User: What surface does this nanobody cover on its target, a DUF7661 domain-containing protein?

Target: MRFDIYRRLQLDIEREAGQWAVYQSVAGKRVRAGEIVIPADVAEDELAAYLDDLYHEMARPGDSVTRVA

Starting binder: EVQLVESGGGLVQPGGSLTLSCAASGFTFSDSYMAWYRQAPGKKRELVAGILRSGRASYMDSVKGRFTISRDNAKNSVYLQMNSLRAEDTAVYYCATYRPSDDSEQPFLLTPLWGQGTLVTVSS

The predicted pose of the binder on its target:
């Protein structure tokens, strides 16, 4: 799955061994965002809202988290 | 300056209960995701529970049903109610939030910020 954060970055989120694994593109490199942990009980359709809360300090009026793939 | 101050740790018997508190300052608490992490001796720091701005809580499987995270936005505080404690819950517990990185090579990478921690020891 791929999510767009406020039109400023994209995160890939995959289910790996029963856990959510988060990857981020930084300066053209894909980086495991190992410091971001999403509990396994967060449903797939809740991920956009979860990410919006994690990044909320960076939000401007009208910014949203959307699934793009 | 962002500050997180944990309190409420102590020695407790297996099966006992303990409430941890975290006082937060230096940011808009009501707009923030908050979490508790813990670190047992010789282990990596791990997420225990998180709570959204809305109050929606999520838990790691090892604590689900035993621990409850809550927040009080009027007091800029987050809490962890720990019930049915086990020896494996022995750890330093950290209150945490995510902050944007100020690393110019990773400007939107979130990093956790945490306090000094409070020790919980579960022993007979």
């Amino acid at each position: 799955m791929r999510f767009d954060i406020y039109r400023r970055l994209q995160l890939d989120i995959e289910r790996e061994a029963g856990q959510w694994a988060v990857y981020q593109s930084v300066a053209g490199k894909r980086v495991r965002a190992g410091e971001i942990v999403i509990p396994a009980d967060v449903a797939e359709d809740e991920l956009a809202a979860y990410l919006d809360d994690l990044y909320h300090e960076m939000a401007r009026p009208g910014d949203s988290v959307t699934r793009v793939a | 300056e962002v500050q997180l101050v944990e309190s409420g740790g102590g020695l407790v018997q297996p099966g006992g209960s303990l409430t941890l508190s975290c006082a937060a300052s230096g940011f808009t608490f009501s707009d923030s995701y908050m979490a508790w992490y813990r670190q047992a001796p010789g282990k990596k720091r791990e997420l225990v529970a998180g709570i959204l701005r809305s109050g929606r809580a999520s838990y790691m499987d090892s604590v689900k049903g035993r621990f409850t995270i809550s927040r009080d936005n009027a007091k800029n505080s987050v809490y962890l109610q720990m019930n049915s404690l086990r020896a494996e819950d022995t750890a330093v517990y950290y209150c945490a939030t995510y902050r944007p990185s100020d690393d110019s090579e990773q400007p939107f990478l979130l990093t956790p910020l945490w306090g000094q921690g409070t020790l919980v020891t579960v022993s007979s």

Advisor: It covers a helical stretch from target Glu46 to Met58, a loop from Glu35 to Asp41, and strand residues including Arg8, Leu9 and Val26. Numbering is sequential along each chain, not an antibody scheme. All structures and outcomes here are computed, not measured.

User: The first trial makes Tyr98→Arg and Phe108→Tyr in the binder's CDR3. What happens?

Advisor: Tyr98 touches target Glu35 and Leu54, hydrogen bonding to the Glu35 backbone; Phe108 rests on target Arg8, Leu9 and Met58. The pair is predicted to be neutral. Arg98 keeps only Leu54 and Tyr108 only Arg8, though contacts gained elsewhere may compensate. The start remains the working design, which changes only when a trial outranks it.

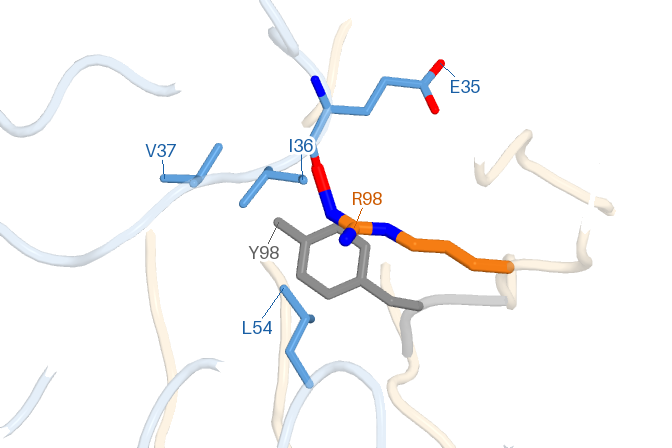
Tyr98→Arg, with the old side chain gray, the new one orange, and target residues including Glu35 and Leu54 blue. Only one of the repeated predictions is pictured each time, with dashes for its possible hydrogen bonds; the text follows the consensus of the predictions, so the two can differ.

User: What about Tyr33→Asn with Tyr59→Val?

Advisor: In CDR1, Tyr33 lies against target Tyr50, Asp53 and Leu54 and hydrogen bonds to Tyr50. In CDR2, Tyr59 grazes target Pro39 and Asp41. This trial ranks worse, and the binder cannot be placed reliably. Losing the ring at 33 is a plausible cause, but neither substitution is isolated.

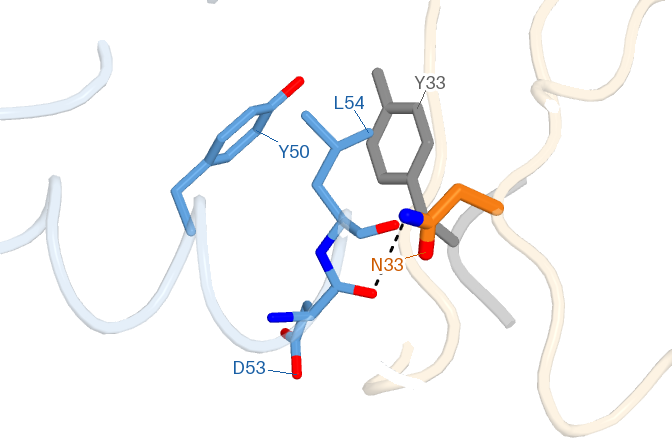
Tyr33→Asn beside target Tyr50, Asp53 and Leu54.

User: And Ser54→Thr, Arg56→Thr and Phe108→Tyr?

Advisor: In CDR2, Ser54 brushes target Asp53 and Arg56 forms a salt bridge with target Glu46; Phe108 sits as before. Predicted affinity is about unchanged. Neither threonine holds a contact, while Tyr108 keeps the old packing and adds a backbone hydrogen bond to target Tyr55. The bridge may be dispensable, or its loss offset.

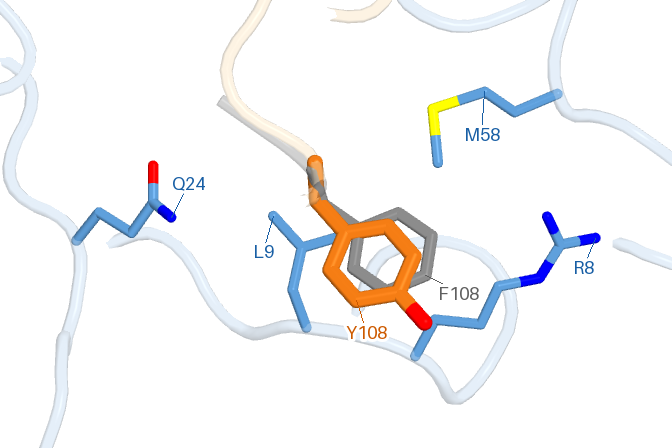
Phe108→Tyr among target Arg8, Leu9 and Met58.

User: How do Tyr98→Phe and Phe108→Trp fare?

Advisor: The old rings meet target Glu35 and Leu54, and the patch around target Leu9, respectively. The design ranks about the same. Phe98 loses the hydrogen bond, and Trp108 additionally reaches target Tyr6 and Tyr55, so wider contact apparently guarantees no gain.

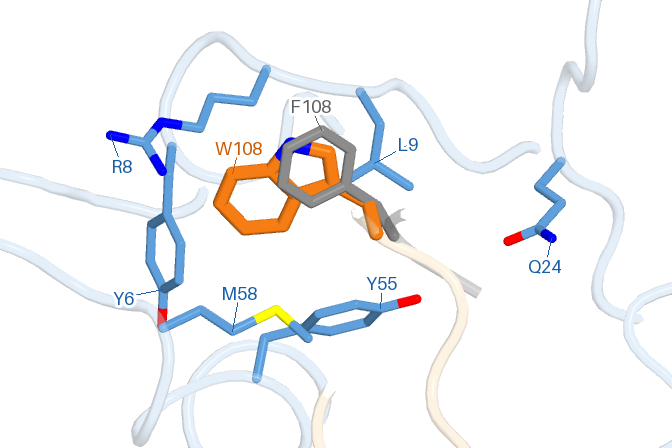
Phe108→Trp with target Tyr6, Arg8, Leu9, Tyr55 and Met58.

User: What of Tyr98→Thr, Phe108→Tyr and Pro112→Thr?

Advisor: Pro112, like Tyr98, leans on target Glu35, while Phe108 occupies its usual patch. The set is neutral in silico. Thr98 retains target Leu54, and Tyr108 and Thr112 make backbone hydrogen bonds to target Tyr55 and Glu35, respectively. Position 98 seems not to need a ring.

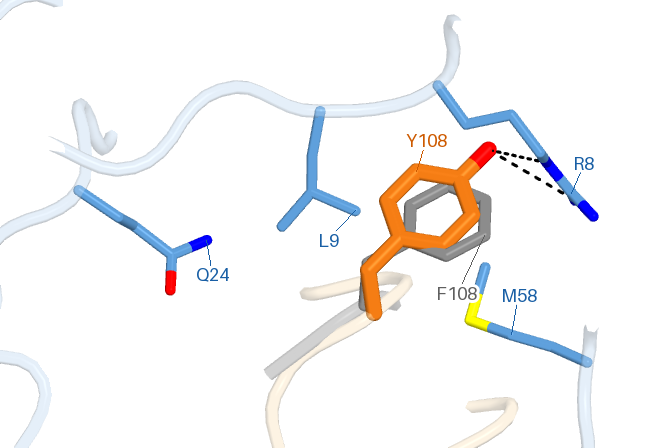
Phe108→Tyr near target Arg8, Leu9, Gln24 and Met58.

User: Does Asp31→Asn alone change anything?

Advisor: Asp31 in CDR1 touches target His56. The ranking holds level. The similarly shaped asparagine keeps that contact, suggesting the charge matters little.

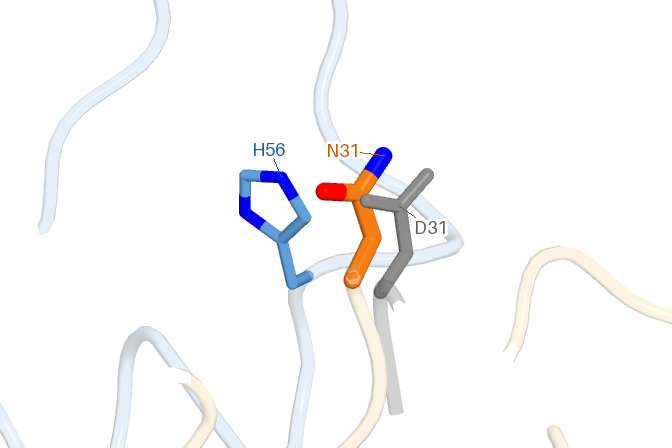
Asp31→Asn next to target His56.

User: What about Ser104→Pro, Glu105→Ser and Gln106→Leu?

Advisor: Of these CDR3 residues, only Gln106 has a steady partner, target Val26. Predicted affinity stays about the same. Ser105 and Leu106 skim Val26, Leu106 also skims target Gln24, and Pro104 stays unengaged, so this stretch may be peripheral.

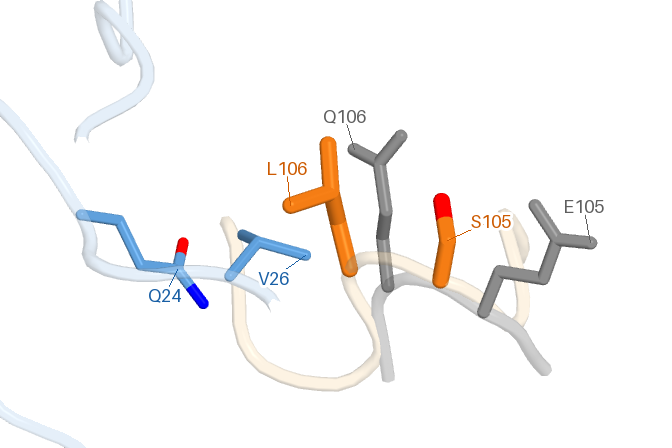
Gln106→Leu and Glu105→Ser with target Gln24 and Val26.

User: And Tyr33→Glu, Tyr98→Arg and Arg99→Asn?

Advisor: Both tyrosines touch target Leu54, and Arg99 pairs with target Glu57. The variant underperforms in silico and yields no trustworthy pose. Arg98 is tolerated in the first trial, so suspicion falls on replacing a ring with an acid near target Asp53, on losing the Glu57 salt bridge, or both.

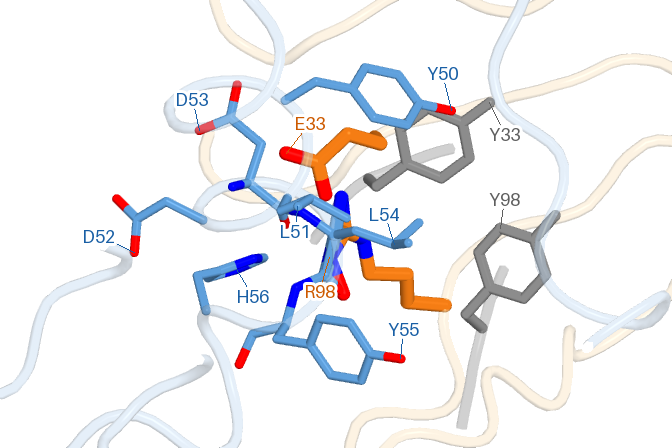
Tyr98→Arg and Tyr33→Glu along target Tyr50 through His56.

User: What happens with Tyr33→Phe and Pro100→Lys?

Advisor: Tyr33 hydrogen bonds to target Tyr50, and Pro100 in CDR3 rests on target Met58. The pair ranks better and becomes the working design. Phe33 preserves the ring's packing without that bond. Lys100 keeps Met58 and adds packing and a backbone hydrogen bond with target Glu57. A positive side chain may suit this acidic helix, though the credit cannot be divided.

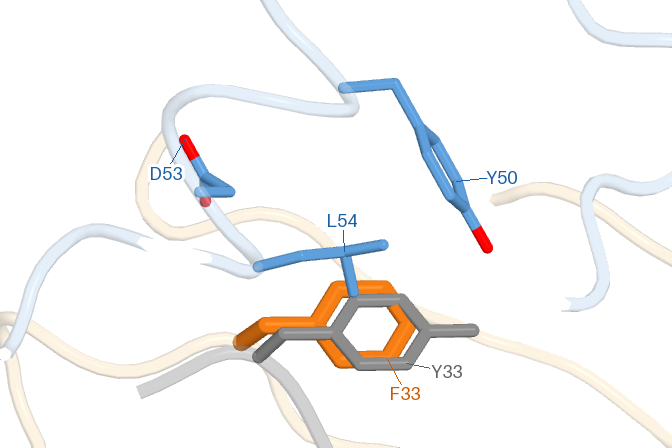
Tyr33→Phe against target Tyr50, Asp53 and Leu54.

User: And Phe108→Met by itself?

Advisor: Phe108 still contacts target Arg8, Leu9 and Met58. Predicted affinity increases, and the substitution is carried forward. Methionine keeps those partners and adds target Ile5 and Tyr55. Its flexible, nonpolar chain probably fits this patch better than a rigid ring.

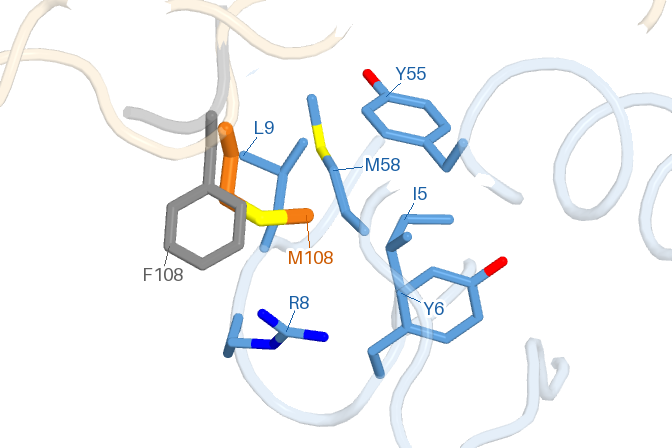
Phe108→Met among target Ile5, Arg8, Leu9, Tyr55 and Met58.

User: What do Ser104→Pro and Gln106→Leu do here?

Advisor: Neither old residue has a lasting target contact in the working design. The pair is predicted to be neutral and is not kept. Leu106 meets target Val26, but losses elsewhere, including Lys100's packing against target Glu57, may cancel that.

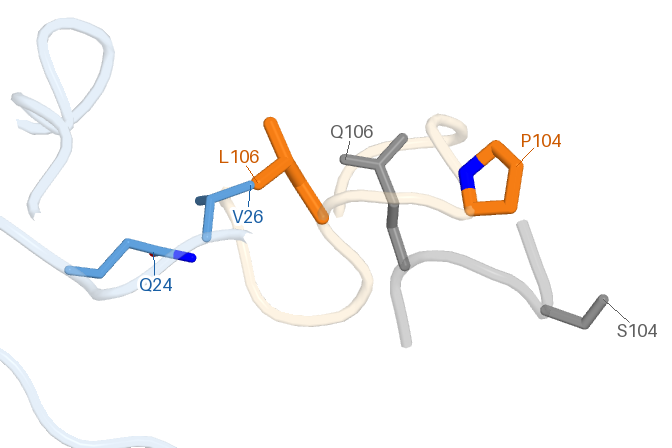
Gln106→Leu and Ser104→Pro with target Gln24 and Val26.

User: How about Lys100→Leu?

Advisor: Lys100 engages target Glu57 and Met58. The substitution is predicted to be deleterious. Leucine retains only Met58, which suggests that lysine's contact with Glu57, or its charge, is useful.

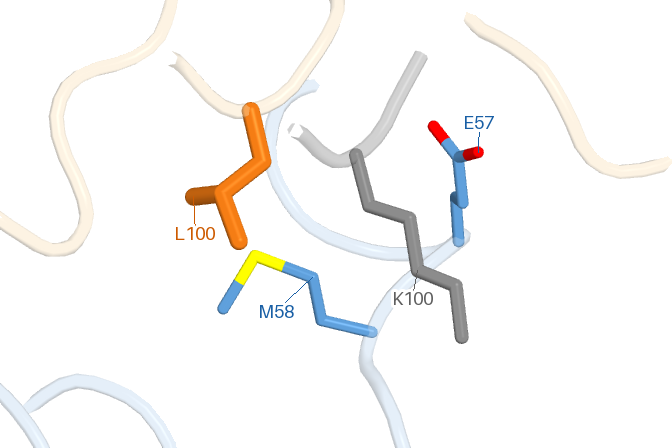
Lys100→Leu beside target Glu57 and Met58.

User: And Tyr98→Ala, Lys100→Tyr and Leu110→Val?

Advisor: Tyr98 touches target Leu54, Lys100 target Glu57 and Met58, and Leu110 target Leu54 and Tyr55. This combination ranks worse. Tyr100 hydrogen bonds to the Leu54 backbone, but Ala98 and Val110 lose Leu54, and the binder shifts, taking Phe33 off target Tyr50 and Asp53. Smaller supports, a bulkier residue at 100, or both may unseat it.

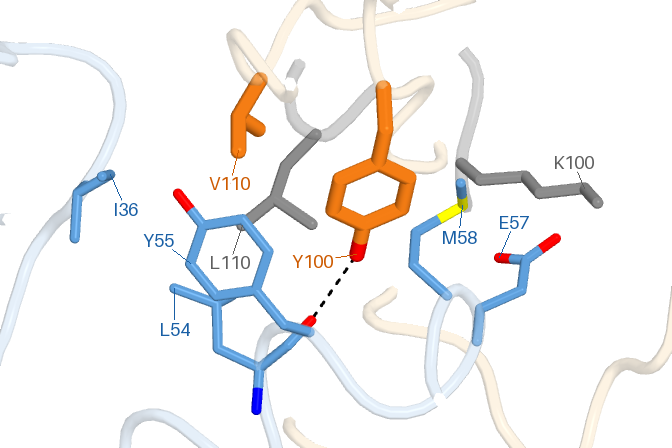
Lys100→Tyr and Leu110→Val near target Leu54, Tyr55, Glu57 and Met58.

User: What comes of Arg56→Lys, Glu105→Ser and Leu109→Pro?

Advisor: Arg56 bridges to target Glu46, Glu105 has no regular partner, and Leu109 grazes target Glu35 and Met58. The variant outperforms the working design in silico and replaces it. Lys56 keeps the bridge, Ser105 stays free, and Pro109 brushes Met58. Nearby, Gln106, Met108 and Leu110 gain target Gln24, Tyr6 and Met58, respectively. Proline may shape CDR3 favorably, but its effect is not isolated.

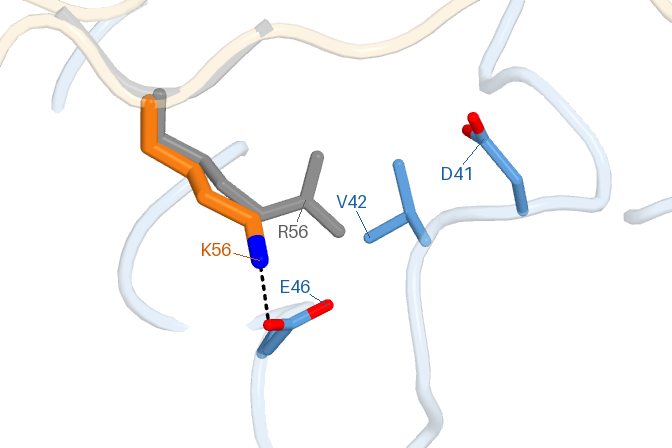
Arg56→Lys with target Asp41, Val42 and Glu46.

User: What about Tyr98→Ile with Gln106→Leu?

Advisor: Tyr98 touches target Leu54 and hydrogen bonds to the target Glu35 backbone; Gln106 bonds to target Gln24. The pair is predicted to be beneficial, and both are kept. Those bonds disappear, Leu106 settles on target Val26, and Ile98 only skims target Leu54 and Glu57. Nonpolar packing may help, but Leu106 also appears in neutral trials, so the contacts do not fully explain the gain.

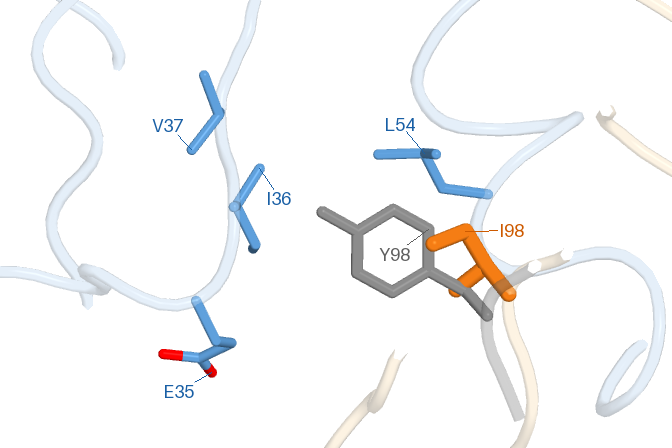
Tyr98→Ile near target Glu35, Val37 and Leu54.

User: And Asp31→Asn, Arg53→Gln and Met108→Val?

Advisor: Asp31 now just brushes target His56. Arg53 in CDR2 forms salt bridges with target Asp52 and Asp53 and hydrogen bonds to His56. Met108 nestles among target Tyr6, Arg8, Leu9, Tyr55 and Met58. Predicted affinity decreases sharply. Asn31 touches His56, Gln53 bonds to Asp53 without the salt bridges, and Val108 scarcely reaches Tyr55. Since Asp31→Asn alone is neutral earlier, the lost charge and vacated patch are the likely causes.

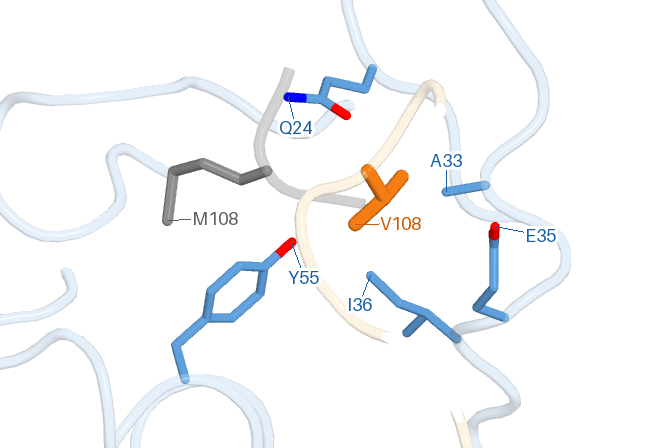
Met108→Val, with the old binder laid onto the new pose, near target Gln24, Glu35 and Tyr55.

User: How do Arg53→Lys and Ile98→Val fare?

Advisor: Arg53 holds target Asp52, Asp53 and His56, while Ile98 lightly touches target Leu54 and Glu57. The design ranks worse. Lys53 keeps the salt bridges but loses His56, and Val98 grazes only Leu54. Arginine's broad guanidinium group may offer more than charge, though valine could share the blame.

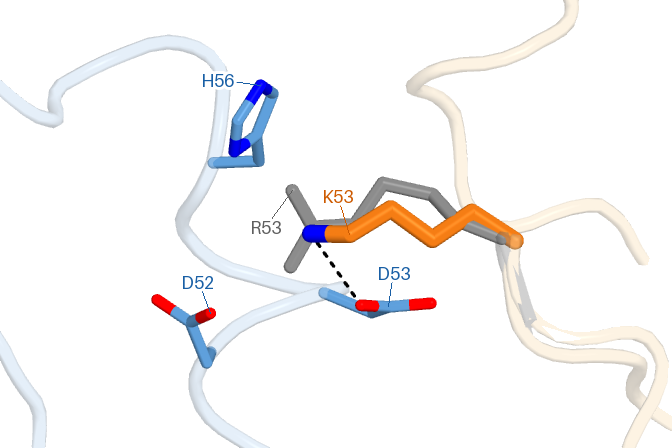
Arg53→Lys facing target Asp52, Asp53 and His56.

User: Which design is best overall?

Advisor: The working design carrying Tyr33→Phe, Arg56→Lys, Tyr98→Ile, Pro100→Lys, Glu105→Ser, Gln106→Leu, Phe108→Met and Leu109→Pro. It ranks far better than the start, with a confidently predicted interface.

Final binder: EVQLVESGGGLVQPGGSLTLSCAASGFTFSDSFMAWYRQAPGKKRELVAGILRSGKASYMDSVKGRFTISRDNAKNSVYLQMNSLRAEDTAVYYCATIRKSDDSSLPMPLTPLWGQGTLVTVSS

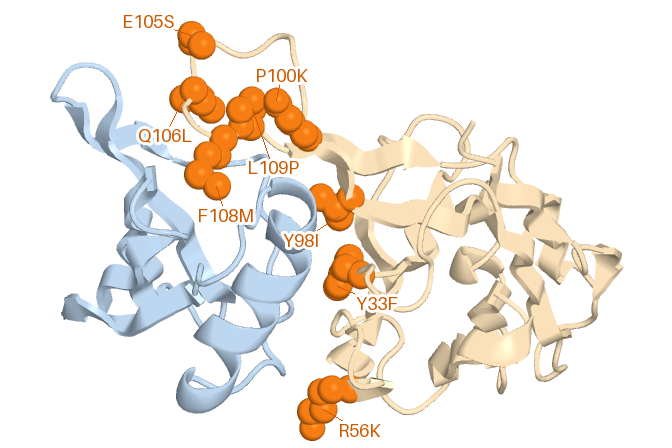
The final complex, with the target pale blue, the binder pale orange, and side chains that differ from the start as orange spheres.

User: So what does this target want from a binder?

Advisor: The predictions favor a nonpolar core edged with positive charge. The core has an aromatic ring at binder position 33 against target Tyr50 and Leu54, leucine at 110 against target Leu54 and Tyr55, and flexible methionine at 108 among target Leu9, Tyr55 and Met58.

Around it, they favor arginine at binder position 53 for target Asp52, Asp53 and His56, and lysine at 100, beside Arg99, for target Glu57. Binder Lys56 and Lys64 pair with target Glu46 and Asp41, though neither is shown to be essential. Binder Ile98, Leu106 and Pro109 are favored only as parts of combinations, while position 31 accepts asparagine.

The predictions argue against leucine at 100. With less certainty, because these changes come in groups, they also disfavor replacing the ring at 33 with asparagine or glutamate, giving up arginine at 53, and shortening 108 or 110 to valine.